The target is Symbiotic regulator homolog 1 from Providencia.

Target sequence: MVIGSSRDWHPEIKAQSLFNSTFQALVRPEHPIIGQVTPESLTHYPHISVSRRGRTLGPIDDALRDLQLQRNVALTLPSFHSAMMLTMNSDYILPLPRHVLQGVKSVNLPLVEIELPLGLVPIFIVQAWHPRLDRDPAHQWLRQTIKQFFLEKE

Starting minibinder: SPISPAMQERIKEKLRDLLDRIARALDAAAYQVAFEVFASVTAELGRILTRGEPDAEERIEELFRAAEERLRGVPFMSEEEYRRFLRRR

This is the structural model for those sequences.
């Protein structure tokens, strides 16, 4: 069994969605962009990226490039918490995956969520297995156990 | 399932703990390692459980010890800190 992002599996491979992930963004509560979010306005403010390796290109940059736009990623940080602290004290825009936002929203920081009107396609996180295992009772138990944990976290 | 009810509960507890660590990751690197450990543990559990060998439960405990080794030194929020954050809603 494989757990990961959805991709082109061999047609025989069985798969089940566990959850999806897409981007939203955080800004300070009185940020000038609130109520005026467009692909263009997103480029008028610097962005923070949270990345282990300092990646400069991602799905947001690909979507903007398709519209002949480019954002300024002024800062790349490894820490979600440090990025959120900088965001709440600045005009930076902080894009984060939705499932990360759910975890950090419980800390009740003074940040406002905005949508990214860029037509981004959700990334589905799936569990996938060979058809040979599809009816194996132990494998079924494991898949059901894993799926139930994701249902409970909703 | 060919494993004892006690081992079934042990597996559930361990998988829940690994998922909670993903949620408590303090940076992107910690998030990725925790997710990779979770994914690799589930893959190996699938192999152990479907082979049905007599030492399955011993191999599962070895798997869990190896998972903990991979997570040593990875920066997670403590369970107490995480619970406090969740309660402040």

No experiment stands behind these structures or binding outcomes; all are predictions.

Q: How would you characterise the binding outcome of the binder mutation R89F?

A: Predicted binding is essentially unchanged. The terminal arginine has no stable partner, while phenylalanine rests against target M85 and M88. Binder K12 meanwhile loses target F149. The starting design remains the incumbent.

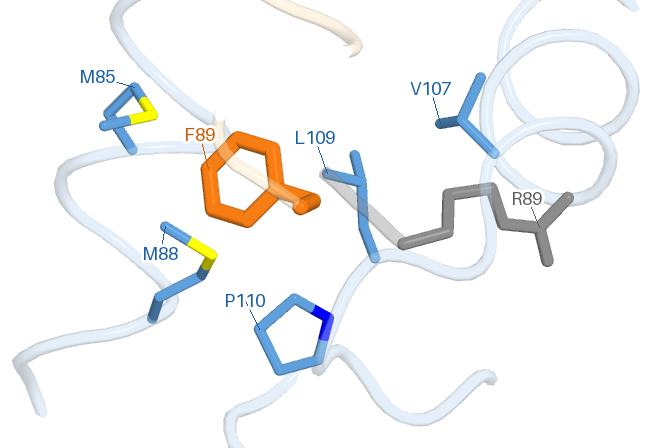
R89F near target M85 and M88, with the old side chain gray, the new one orange and target residues blue. Each close-up shows one of several predicted models, with close polar atoms joined by dashes; the description keeps to bonds found in a majority of the models.

Q: How does D27G look for binding?

A: Promising: predicted binding improves. The loop aspartate lies against target P78; with glycine, the pose shifts and the backbones of binder G27 and A25 hydrogen-bond to target S106. Binder A28 gains target M84, though hydrogen bonds to target P78 and H99 disappear. Glycine's small size and flexibility probably let the loop settle closer. D27G is kept.

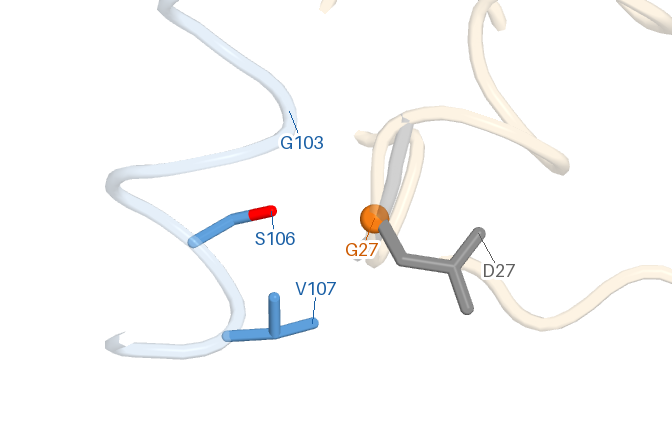
D27G beside target G103, S106 and V107.

Q: Is the R16Q, L19A, L49F variant predicted to strengthen or weaken binding?

A: It is predicted to weaken it greatly. In binder helix 1, Q16 still meets target F149, but A19 loses leucine's contacts with target F149 and F150. In helix 2, F49 adds target A138. Lost hydrophobic cover at 19 is a plausible cause, though not isolated. The incumbent stays.

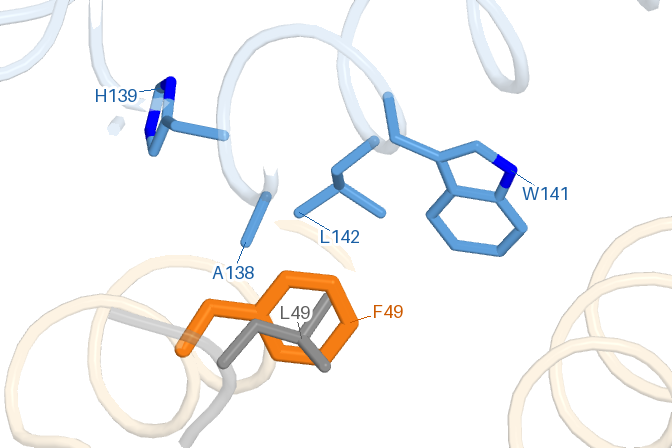
L49F among target A138, W141 and L142.

Q: What is the binding outcome of Q8P?

A: Little change is predicted. Proline touches target W141 as glutamine does, and binder K12 picks up target T145 and F149 without evident benefit. The mutation is dropped.

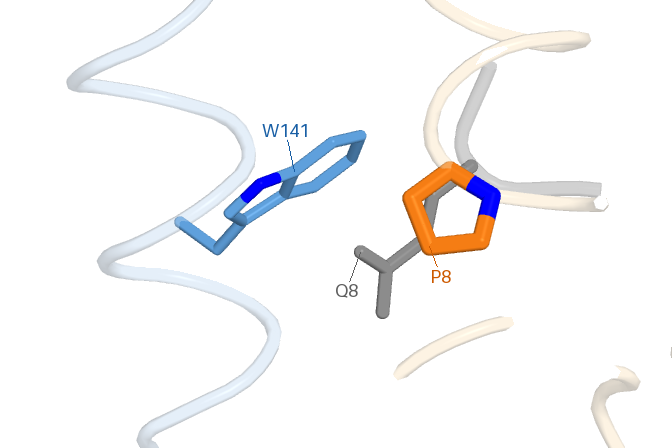
Q8P beside target W141.

Q: How do K12Y and G46T look for binding?

A: Poor; modelled binding deteriorates. Tyrosine trades lysine's contact with target W141 for T145 and F149. Threonine reaches target M1 and H139, where glycine makes little contact. However, binder F38 loses target F150, and binder L49 loses target W141 and L142, suggesting that the added bulk disturbs existing packing. Neither is kept.

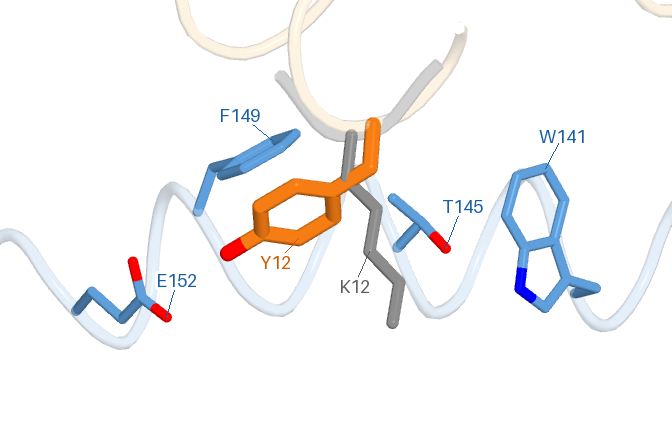
K12Y near target W141, T145 and F149.

Q: Should L19S, L26G and M77S together strengthen or weaken binding?

A: They are predicted to weaken it. Binder S19 exchanges packing against target F149 and F150 for a hydrogen bond to K153. Binder loop positions 26 and 77 make little contact before or after, yet G27 loses its bond to target S106. Either loss could matter, and the incumbent stands.

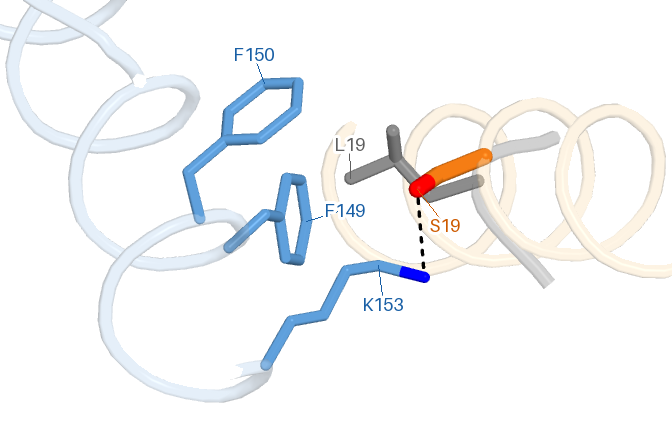
L19S near target F149, F150 and K153.

Q: How would you characterise binding with Q32E and F35W?

A: Improved, by prediction. Both original helix 2 residues only graze the target. Glutamate now lies against target S79 and F80 and hydrogen-bonds to the F80 backbone, while tryptophan reaches target F19 and F150. A carboxylate suits a backbone amide, and a larger ring suits an aromatic patch, so either may contribute. Both join the incumbent.

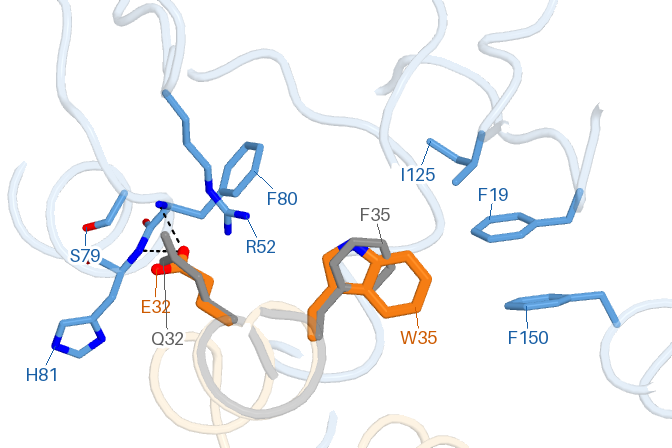
Q32E and F35W with target F19, S79, F80 and F150.

Q: How do R16M, L19I and F38Y look for binding?

A: Unfavorable: predicted binding declines. Binder positions 16 and 19 retain their aromatic partners, but Y38 keeps only target I3 and loses F150. Binder W35 also loses that ring, and binder T42 loses target I3. The added hydroxyl may fit this nonpolar cluster poorly, though the other mutations could share the blame. All are discarded.

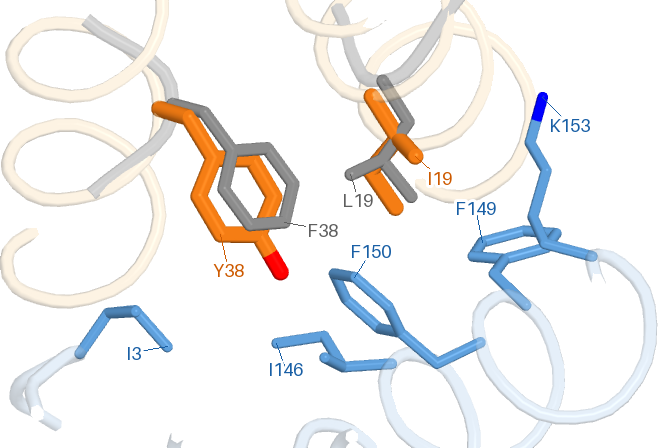
L19I and F38Y near target I3, F149 and F150.

Q: Is the I11M, E32N variant predicted to strengthen or weaken binding?

A: Weaker binding is predicted. Methionine preserves isoleucine's contact with target W141. Asparagine, shorter than glutamate and uncharged, only brushes target F80 and loses the hydrogen bond to its backbone, which seems the likelier cause. The incumbent is retained.

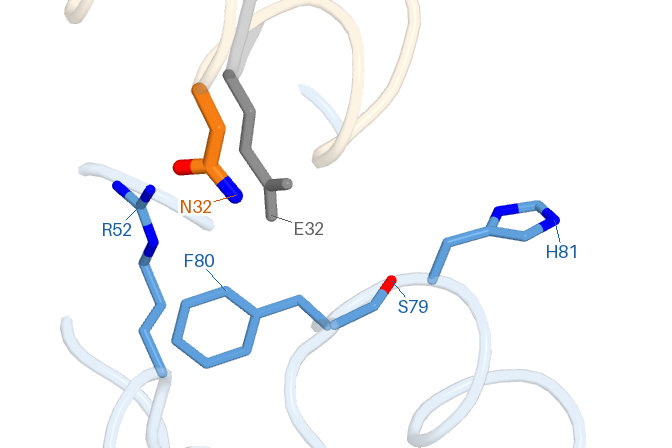
E32N near target S79, F80 and H81.

Q: What is the binding outcome of L15E?

A: Severely impaired binding is predicted. Glutamate touches target F149 just as leucine does, so the contacts alone do not explain it. Placing a charge among hydrophobic residues probably costs hydration without compensation. Leucine stays.

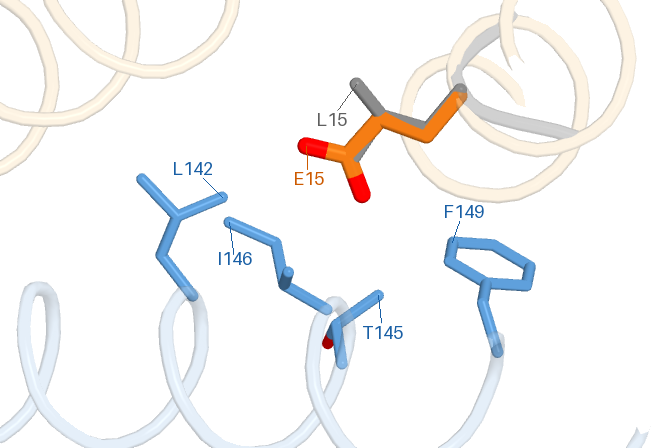
L15E among target L142, I146 and F149.

Q: How does A25L look for binding?

A: Very poor; computed binding falls sharply. Alanine's backbone hydrogen bond to target S106 is lost, and leucine scarcely makes contact. Binder A28 moves from target M84 to F80, while binder A29 and E32 lose packing against target H81 and S79, respectively. The larger residue seems to unsettle the loop and is rejected.

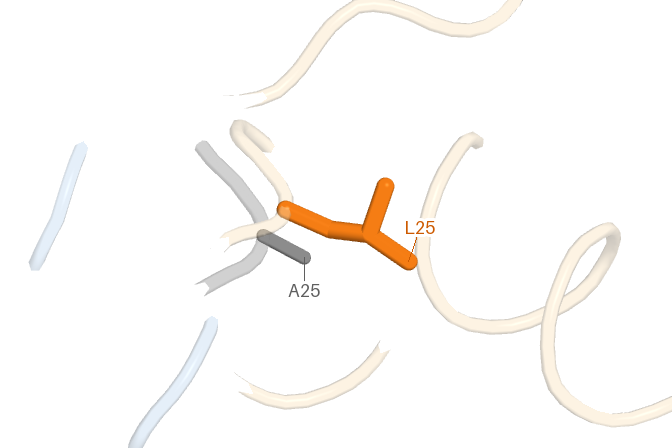
A25L, with no target residue near enough to be drawn.

Q: Should Q8K, L26K and E36D together strengthen or weaken binding?

A: They are predicted to strengthen it. Binder position 8 stays against target W141, and position 26 still only skims target S106 and V107. Aspartate at 36 forms a salt bridge with target R52, which glutamate hardly touches. That is the clearest change, but its contribution is not isolated. All three are carried forward.

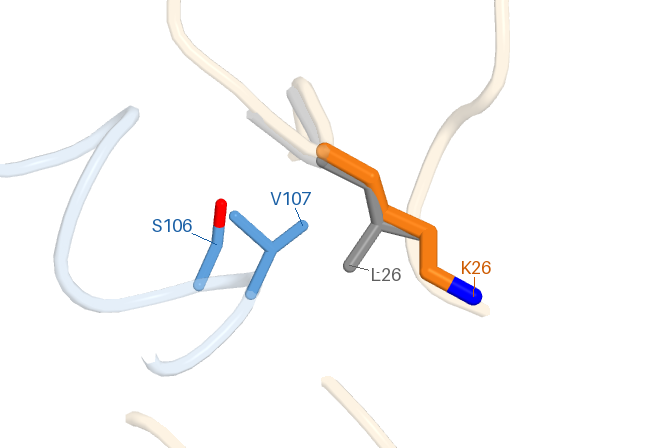
L26K beside target S106 and V107.

Q: How would you characterise binding with R16K and L19K?

A: About the same, by prediction. Binder position 16 keeps target F149 but loses a salt bridge to E152, while binder E32 gains one to target R52. Lysine at 19 still covers target F149 and F150, its long hydrocarbon stem presumably standing in for leucine. The incumbent is unchanged.

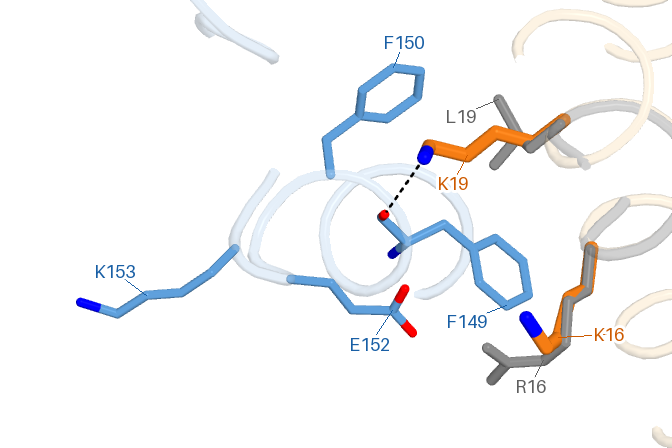
L19K and R16K near target F149, F150 and E152.

Q: How do D36A, A39V and L49V look for binding?

A: Unremarkable, with predicted binding about level. Binder A36 gives up the salt bridge to target R52, V39 makes fuller contact with target I3, and V49 trades target W141 and L142 for A138. Binder W35 adds target I3 and I125. Gains may offset losses, or the bridge may matter little. None is adopted.

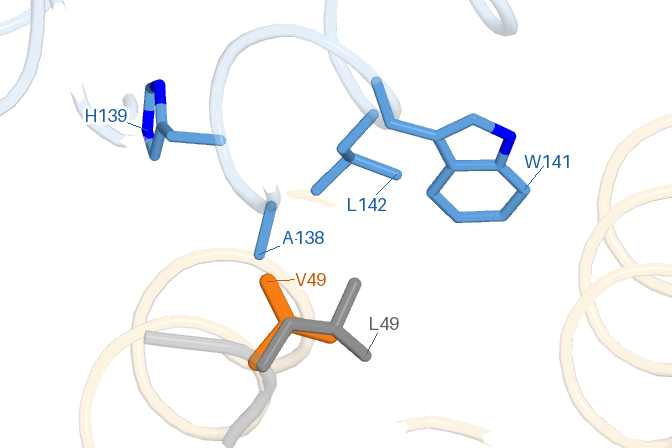
L49V near target A138, W141 and L142.

Q: Is L15R predicted to strengthen or weaken binding?

A: It is predicted to weaken it greatly. Arginine leaves target F149 for L142 and I146, and binder W35 and F38 both lose target F150. Since either charge fares badly, this position appears to need a nonpolar residue. Leucine remains.

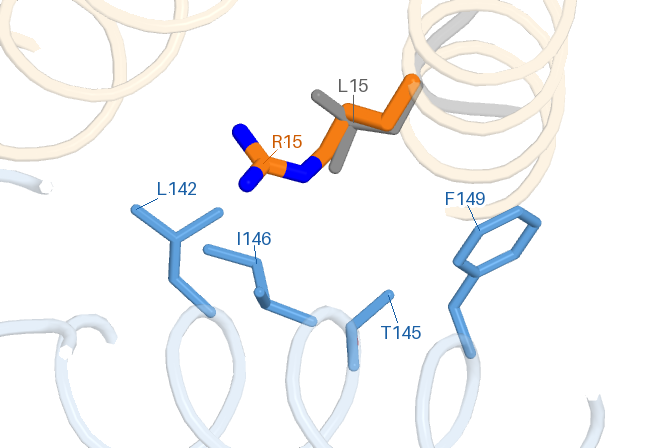
L15R among target L142, I146 and F149.

Q: What is the binding outcome of T50I?

A: Essentially unchanged binding is expected. Isoleucine keeps threonine's contacts with target L133 and H139 but loses D136, suggesting that neither that contact nor the hydroxyl is essential. The incumbent keeps threonine.

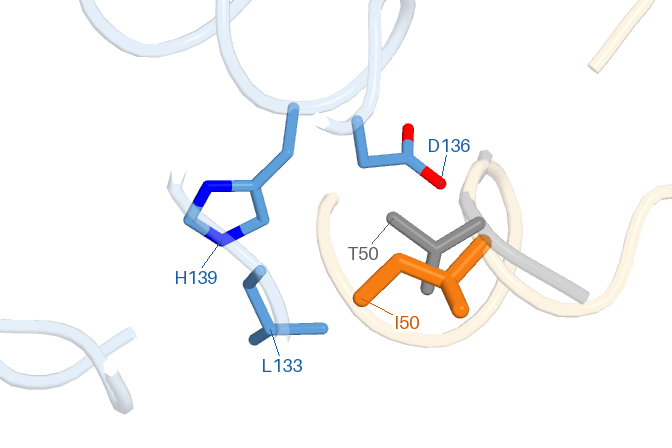
T50I beside target L133, D136 and H139.

Q: How do K12G and G27Y look for binding?

A: Poor; predicted binding weakens. Glycine at 12 loses target W141 and may destabilise helix 1. Tyrosine at 27 meets target V107 but forfeits backbone hydrogen bonds to target G103 and S106, and binder A25 loses its bond too. Either mutation could be responsible, and neither is kept.

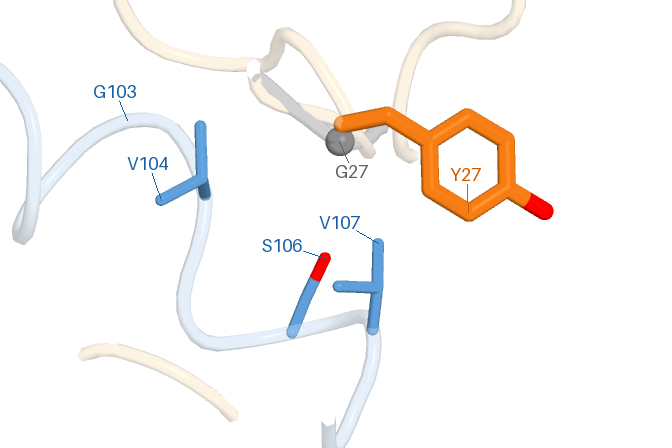
G27Y near target G103, S106 and V107.

Q: Should G27L with E32M strengthen or weaken binding?

A: Much weaker binding is predicted. Leucine likewise swaps glycine's hydrogen bonds for contact with target V107, although binder K26 gains a bond to target S106. Methionine touches target F80 but cannot replace glutamate's bonds to the backbone of F80 and H81. Binder A28 and A29 also lose target H81. Nonpolar contact seems a poor substitute for these hydrogen bonds, and the incumbent stands.

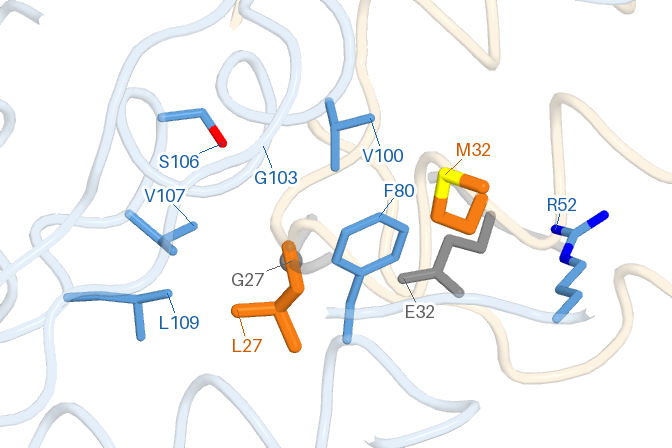
E32M and G27L with target F80, G103, S106 and V107.

The best design overall carries Q8K, L26K, D27G, Q32E, F35W and E36D. It is predicted to bind far better than the start, with a confidently modelled interface.

Final sequence: SPISPAMKERIKEKLRDLLDRIARAKGAAAYEVAWDVFASVTAELGRILTRGEPDAEERIEELFRAAEERLRGVPFMSEEEYRRFLRRR

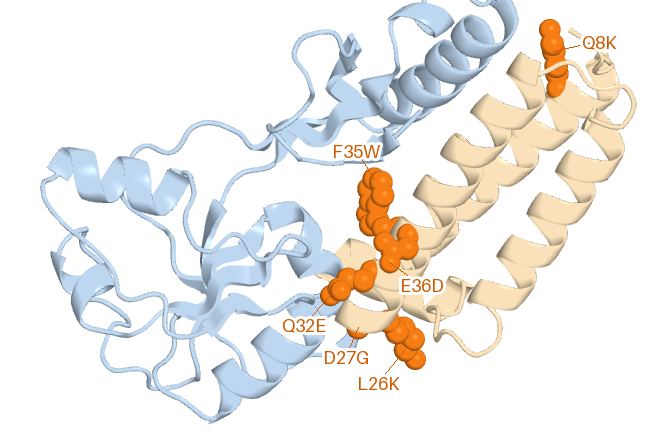
The final complex, with the target pale blue, the binder pale orange and side chains that differ from the start as orange spheres.

The predictions favor hydrophobic cover for target F149, F150, I3 and F19, supplied by binder L15, W35, F38 and a long side chain at 19, where leucine or lysine serves. Binder I11, T42, L45 and L49 extend that cover over target W141, L142 and I146. They also favor small loop residues, A25 and G27, whose backbones bond to target S106, and a glutamate at binder 32 to engage the backbone of target F80 and H81. Binder D36 pairs with target R52 but may be dispensable, and binder positions 8, 50 and 89 tolerate the changes tried.

The predictions argue most directly against charge at binder 15 and bulk at 25. Combined mutations also suggest avoiding bulk at 27, short side chains at 19, tyrosine at 38 and uncharged residues at 32.